The starting design is a 63-residue minibinder with one helix and five strands, set against a cupin type-2 domain-containing protein from Sulfolobaceae. All structures and binding outcomes described here are computed, not measured.

Target sequence: MSYIDIRDLGKKRSSSEIPPDIFDLYKKIMEQKKNSRVLIKSSEIKWIEKGRQVARSAKVIDPENGFTNSIVNIGLGEIPPHGHTGKHKHTEAYIYIVKGKGHSIVNEKRYDWEAGDFLYIPPDTYHQHFNDGDESAVYLRVIPGPLIVNLMAIFASLNLNVEGMLHQAETAPEYTGPKPKVYFDELEKQ

Starting binder: MMRIISREEALKFAERLLKKHGFVLAQKVDYKGRTYIILTNRDDTSILFVIGKDEAEVFQPNF

Backbone model:
């Protein structure tokens, strides 16, 4: 089975082809969501040290916790007093400051924040968050990873080339913490 | 990143990810003779498998 190149979308289809119905696969995906887990209690939230961040993190609305969410993942981050996160870039993210005060460096500019503030993290911009206070800072993080992967699945189902949608999270070269893992190396261990 | 591999290799890879690398099944849908599987782990890594009759396309977008 061959890919349909995105450049081929503008070409006249043969008379024997049925136009793709992008909603058919989407409808099947959506049916799976109706029976999802709905509530996670704060007491169930598991905090761990984040491999690419000094701060710790928790998955909340996420498949890790049995949710079938298909558009965004929702998590929490906690930065200890005077601590910081790793420095990296990835797809866009949306941040709400739940508790504390601090600042972020986003695309080399400083932005001071406190509880109640929001940050938009543009795609492919290096960023790092800093707790300037004497208490833990807590933020909610929303990342549209599930949407991107499902768009890839839908476009692949239409035989479109989705390689241009691939994006690799990157840790800043000067940051000495853990780096993202490339899992295709596991194929070669057969 | 993207690879085209055999169906058998893709299934073994998915099993290893689930067993050894902290992945969970985020989504599985059968559609028009192919199976679309999304695995994800706590490092925000997702791997999409598009598994056909003899071959699979495997994508690792990182966010």
């Amino acid at each position: 089975m061959s890919y349909i190149d995105i450049r081929d979308l503008g070409k006249k289809r043969s008379s024997s082809e049925i136009p793709p119905d992008i909603f058919d696969l989407y409808k099947k995906i959506m049916e799976q969501k109706k029976n999802s887990r709905v509530l996670i209690k704060s007491s169930e939230i598991k905090w761990i040290e984040k491999g690419r961040q000094v701060a710790r993190s928790a998955k909340v609305i996420d498949p890790e916790n049995g949710f079938t969410n298909s558009i965004v993942n929702i998590g929490l981050g906690e930065i200890p007093p005077h601590g910081h996160t790793g420095k990296h870039k990835h797809t866009e993210a949306y941040i709400y400051i739940v508790k504390g005060k601090g600042h972020s460096i986003v695309n080399e500019k400083r932005y001071d924040w406190e509880a109640g503030d929001f940050l938009y993290i543009p795609p492919d911009t290096y960023h790092q968050h800093f707790n300037d206070g004497d208490e833990s800072a807590v933020y909610l993080r929303v990342i549209p990873g599930p949407l991107i992967v499902n768009l890839m699945a839908i476009f692949a189902s239409l035989n479109l080339n989705v390689e241009g949608m691939l994006h690799q999270a990157e840790t800043a070269p000067e940051y000495t913490g853990p780096k993202p893992k490339v899992y295709f190396d596991e194929l070669e261990k057969q | 990143m993207m690879r085209i591999i055999s169906r058998e290799e893709a299934l073994k890879f998915a099993e290893r990810l689930l067993k050894k690398h902290g992945f969970v099944l985020a989504q599985k849908v059968d559609y028009k003779g192919r199976t679309y599987i999304i695995l994800t782990n706590r490092d925000d890594t997702s791997i999409l498998f598009v598994i056909g009759k003899d071959e699979a396309e495997v994508f690792q977008p990182n966010f």

The binder's first strand and helix meet the target's Tyr183, Phe184 and Leu187, while its second strand runs along the target helix bearing Leu25 and Lys28. Binder Leu48, Phe59, Pro61 and Phe63 cover a hydrophobic surface that includes target Val149, Met152 and Leu166. Binder Arg42 and Asp44 add salt bridges. Each round edits the template, meaning the best design so far.

If M2K and Y31H are introduced in the first round, binding is predicted to improve. In the binder's first strand, Met2 only grazes the target, whereas Lys2 forms a salt bridge with target Glu163. In the second strand, His31 gives up the tyrosine's packing on target Ser157 but hydrogen bonds to Lys28. Either polar contact could contribute, and both edits enter the template.

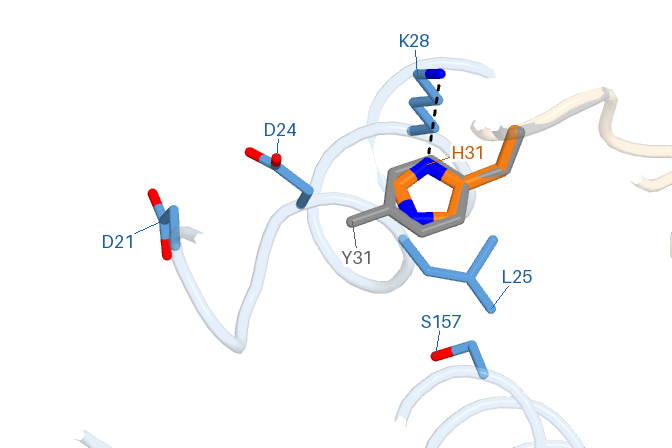
Y31H near target Asp24, Leu25, Lys28 and Ser157, with the old side chain gray, the new one orange and target residues blue. Each close-up shows one of several predicted models, with close polar atoms joined by dashes; only those that persist from model to model count as bonds in the text.

Predicted binding by the V24I and R42K variant trails that of the template. Binder Ile24 rests on target Pro63 just as valine does. In a binder loop, Lys42 loses the arginine's salt bridge with target Glu64 and its backbone hydrogen bond to Lys59, a plausible cost. The template stands.

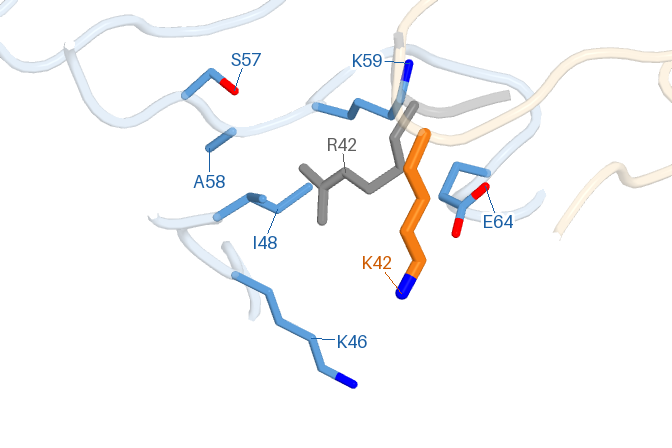
R42K with target Ile48, Lys59 and Glu64.

Round three evaluates R3K with Q27M, a pair predicted to hurt binding. Binder Lys3 keeps target Phe184 but loses Leu187. In the second strand, Met27 still touches target Ile29, yet cannot replace the glutamine's hydrogen bonds to Lys33 and Asn150, which suggests that this site needs a polar group. Neither edit is kept.

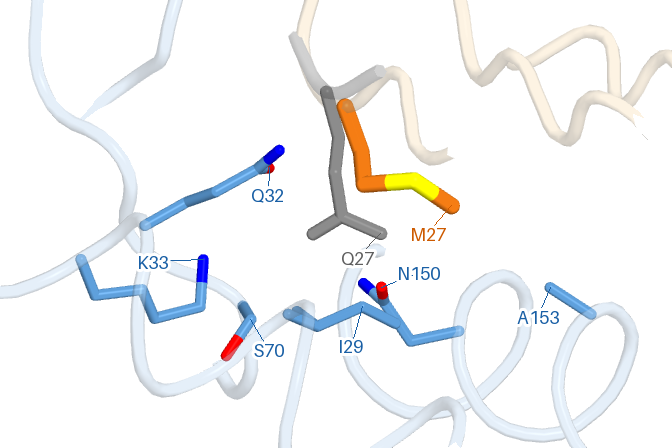
Q27M with target Ile29, Lys33 and Asn150.

With Q27S and R34A, binding is expected to weaken greatly. Binder Ser27 is polar but apparently too short to reach the glutamine's partners, and only brushes target Gln32. Ala34, in the third strand, loses the arginine's hydrogen bond to target Asn159. The two losses cannot be separated, and the variant is dropped.

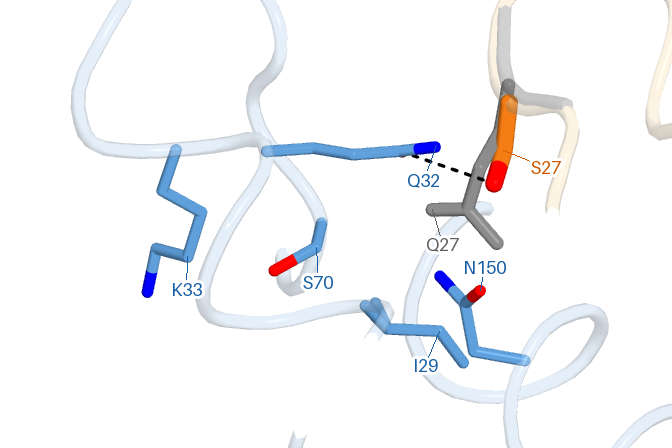
Q27S with target Gln32, Lys33 and Asn150.

The V24M and S46I variant falls far behind the template in predicted binding. Binder Met24 extends from target Pro63 to Glu64, and Ile46, in the fourth strand, packs against Gly145 and Val149 where serine hardly makes contact. The added bulk may displace the binder, since its Asp30 loses a backbone hydrogen bond to target Lys28. Both edits are discarded.

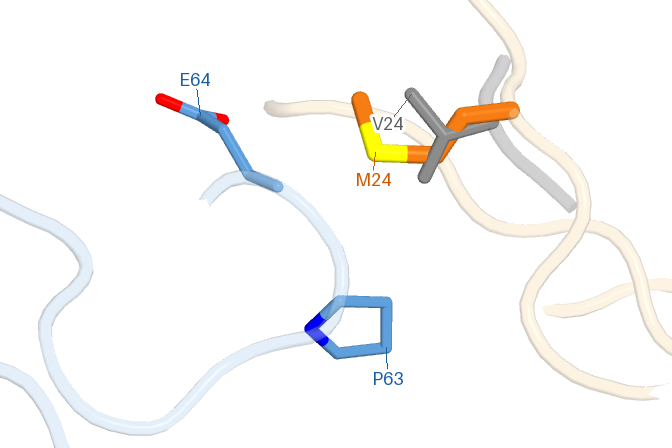
V24M with target Pro63 and Glu64.

Round six tests D30E with P61M, which together help predicted binding. Binder Glu30 keeps the same backbone bond to target Lys28. In the last strand, Met61 retains the proline's contacts with target Met152 and Leu166 and adds Val149, while neighbouring Asn62 gains target Pro180. Removing proline may let this strand settle better, although the edit is not tested alone. This variant becomes the template.

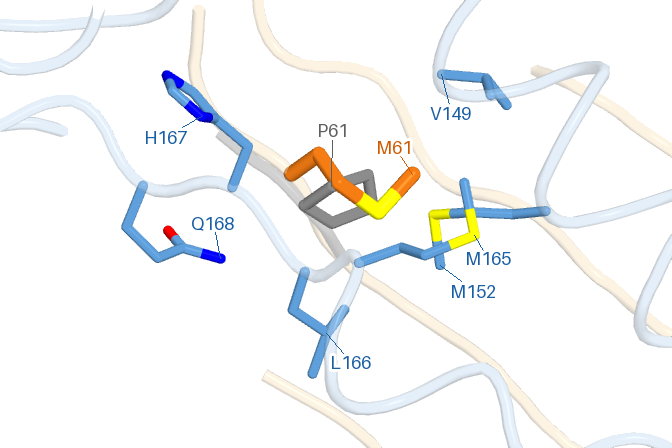
P61M with target Val149, Met152 and Leu166.

If I47F and E55K are introduced, predicted binding stays about the same. The larger Phe47, in the binder's fourth strand, adds target Phe184 to the existing contact with Tyr183, but binder His21 loses its hydrogen bond to target Glu186. Position 55 makes no lasting contact with either charge. The template is unchanged.

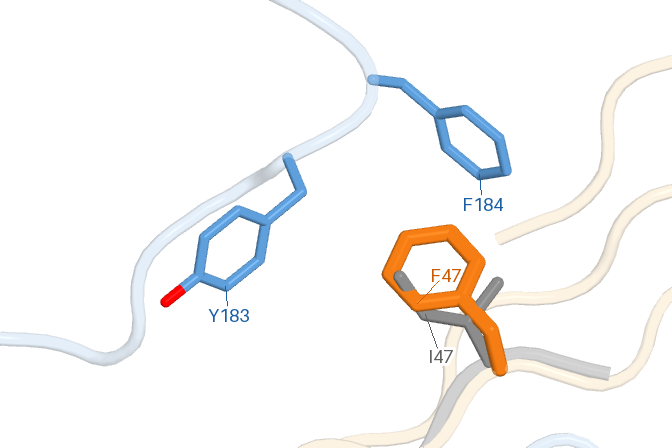
I47F with target Tyr183 and Phe184.

Modelled binding by the R42K and I47F variant resembles that of the template. Binder Phe47 again spans target Tyr183 and Phe184. Lys42 loses the arginine's hydrogen bond to the backbone of target Lys46, but this time keeps the Glu64 salt bridge. Lysine thus seems tolerable when that bridge survives. Neither edit is adopted.

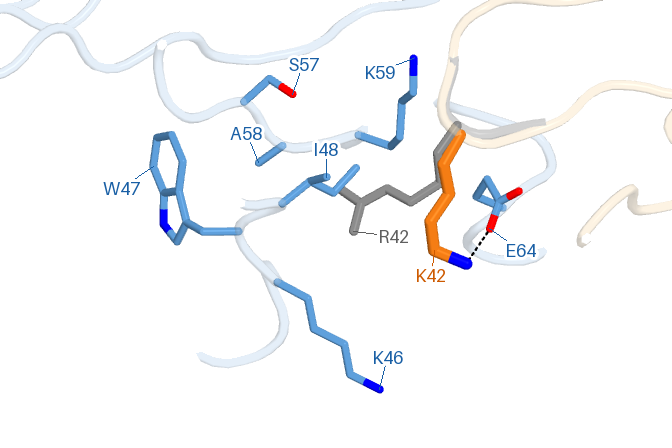
R42K with target Lys46, Ile48, Lys59 and Glu64.

Round nine evaluates K2M with H21N, which neither helps nor hurts predicted binding. Binder Met2 gives up the salt bridge with target Glu163. Asn21, in the loop after the helix, keeps target Tyr183 but loses the histidine's hydrogen bond to Glu186. Both polar contacts appear dispensable, and the template stays as it is.

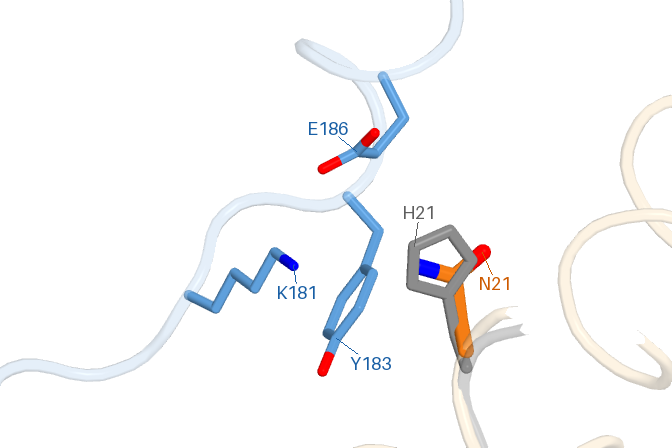
H21N with target Tyr183 and Glu186.

Introducing K28S, R42Q and F63K is predicted to weaken binding sharply. Binder Ser28 preserves the backbone bond to target Gln32, but neutral Gln42 loses the Glu64 salt bridge. At the binder's terminus, phenylalanine packs against target Thr91, Gly145, Ile148, Val149 and His167, of which Lys63 retains only Gly145. A charge probably suits this largely nonpolar pocket poorly, though the blame may be shared. The variant is set aside.

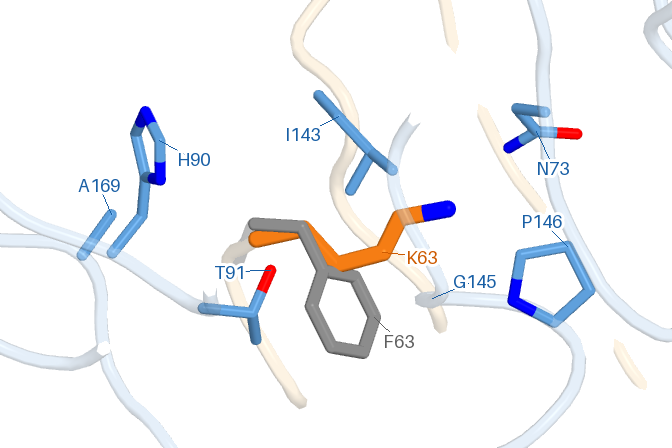
F63K with target Thr91 and Gly145.

The L25A and R42E variant is predicted to bind less well than the template. Binder Leu25 only skims target Pro63, so alanine removes little direct contact. Glu42 replaces a positive partner for target Glu64 with a like charge, and the lost salt bridge is the likelier explanation. The edits are not carried forward.

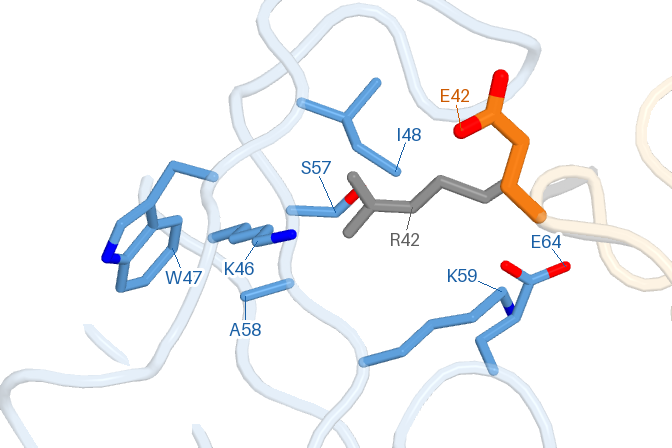
R42E with target Ile48, Lys59 and Glu64.

Round twelve pairs V24F with D44I, which lowers predicted binding. Binder Phe24 contacts the same target residues as valine, Pro63 and Glu64. Ile44, in the fourth strand, trades the aspartate's salt bridges with target Lys59 and Arg141 for packing on Arg52 and Pro180. This basic patch seems to prefer an acid, although the larger residue 24 may also matter. The template is retained.

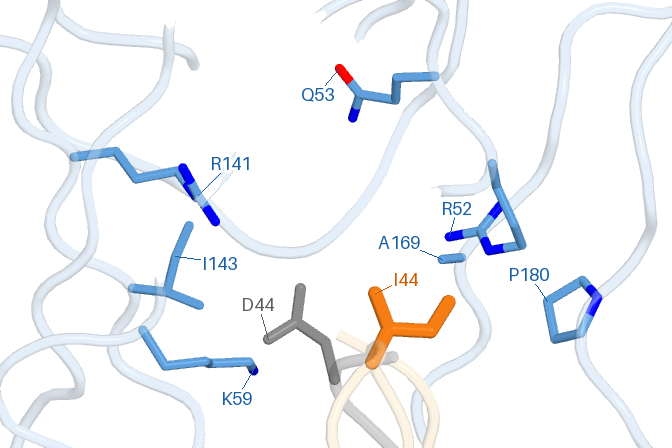
D44I with target Arg52, Lys59, Arg141 and Pro180.

With R3S, H31N and Q60S, binding is expected to remain about level. Binder Asn31 reproduces the histidine's hydrogen bond to target Lys28. Ser3 loses target Leu187, and Ser60, in the last strand, loses the glutamine's hydrogen bonds to the backbone of target Lys181 and Tyr183. The contacts do not explain why these losses cost so little. None of the edits is kept.

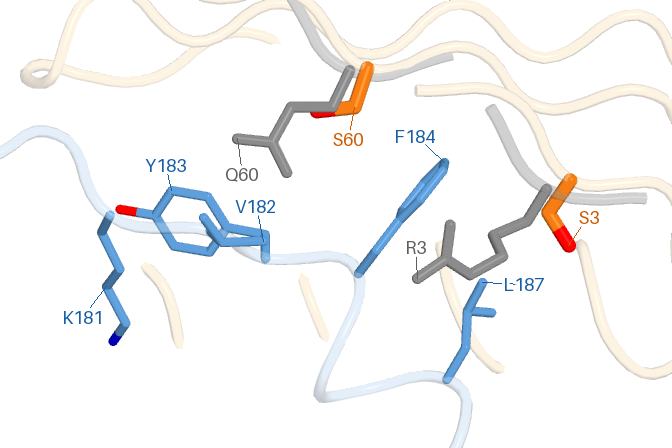
Q60S and R3S with target Lys181, Tyr183, Phe184 and Leu187.

Computed binding by the K2M and N62H variant is similar to that of the template. Binder Met2 again forfeits the salt bridge with target Glu163. His62 keeps the asparagine's backbone hydrogen bonds with target His167 and Ala169, a main-chain pairing that presumably depends little on the side chain. The template carries over.

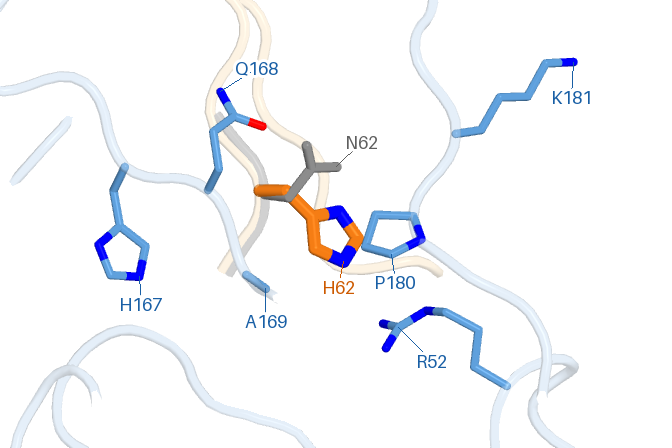
N62H with target His167, Gln168, Ala169 and Pro180.

Round fifteen evaluates K32A, I38T and M61N, which together improve predicted binding. Binder Ala32 drops a loop salt bridge with target Asp24, and Thr38, in the third strand, keeps the isoleucine's contact with Val149. Asn61 gives up packing on target Val149 and Met152, but stays on Leu166 and hydrogen bonds to the His167 backbone. That bond may secure the last strand, though no edit is isolated. All three join the template.

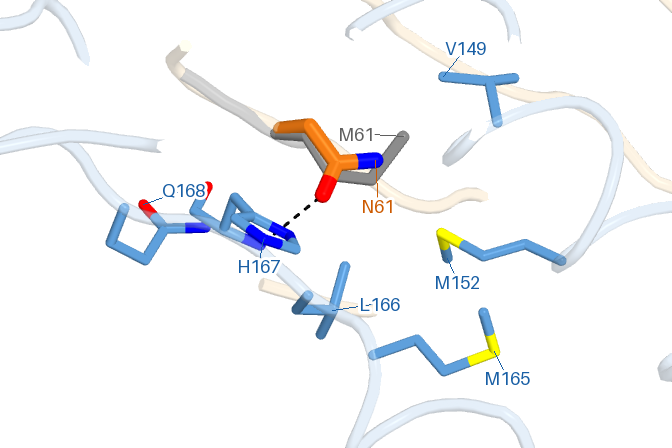
M61N with target Val149, Met152, Leu166 and His167.

If M1H, R16N and F59G are introduced, predicted binding weakens. Binder His1 keeps the methionine's contacts with target Val182 and Phe184, while Asn16, in the helix, exchanges a hydrogen bond to the target's Glu186 backbone for one to Gln190. Gly59 removes the ring that covers target Met152, Val162 and Leu166, probably the main loss. The variant is rejected.

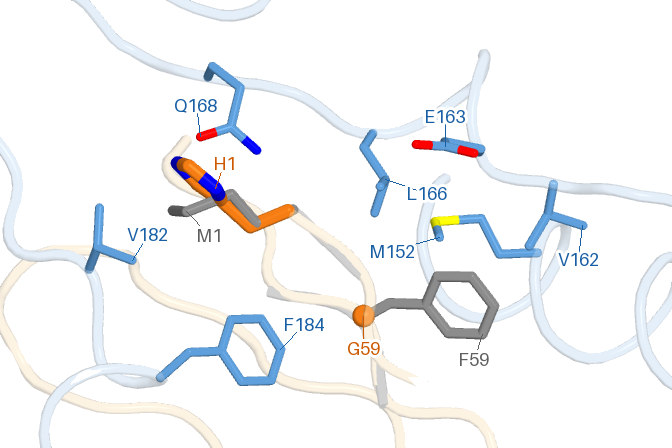
M1H and F59G with target Met152, Val162, Leu166, Val182 and Phe184.

The H21M and Q27H variant trails the template in predicted binding. Binder Met21 loses the hydrogen bond to target Glu186, a loss tolerated earlier. His27 makes only glancing contacts and forms neither of the glutamine's bonds to target Lys33 and Asn150, making it the likelier cause. The template is left unchanged.

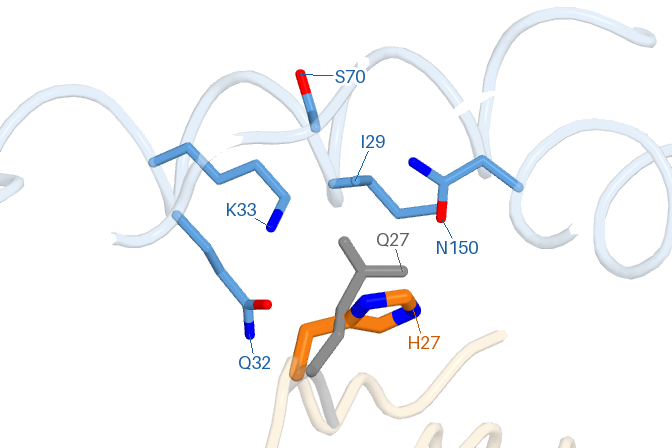
Q27H with target Ile29, Gln32, Lys33 and Asn150.

The best design is the one from round fifteen, carrying M2K, D30E, Y31H, K32A, I38T and P61N. It is predicted to bind far better than the start, with a confidently modelled interface.

Final binder: MKRIISREEALKFAERLLKKHGFVLAQKVEHAGRTYITLTNRDDTSILFVIGKDEAEVFQNNF

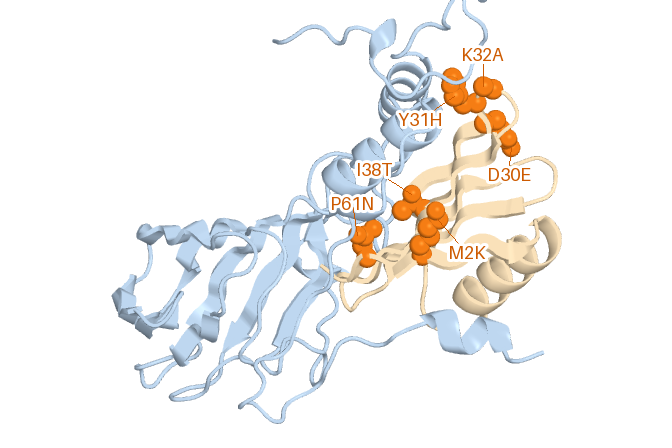
The whole final complex, with the target pale blue, the binder pale orange and side chains that differ from the start as orange spheres.

The predictions favor large hydrophobic side chains at binder positions 59 and 63, with Phe59 over target Met152, Val162 and Leu166 and Phe63 against Ile148 and Val149. Binder Phe13 and Ile47 supply further packing around target Tyr183. Position 61 does best in the design with asparagine, which bonds to the target backbone beside the main-chain pairing of binder residue 62. The favored polar anchors are binder Gln27 for target Lys33 and Asn150, a positive residue at 42 for target Glu64, and Asp44 for target Lys59 and Arg141. Binder positions 2, 31, 60 and 62 appear more permissive.

Although these edits all come in combinations, the predictions argue against replacing binder Gln27, removing the charge at 42 or 44, stripping the rings from 59 or 63, and adding bulk at 24 or 46.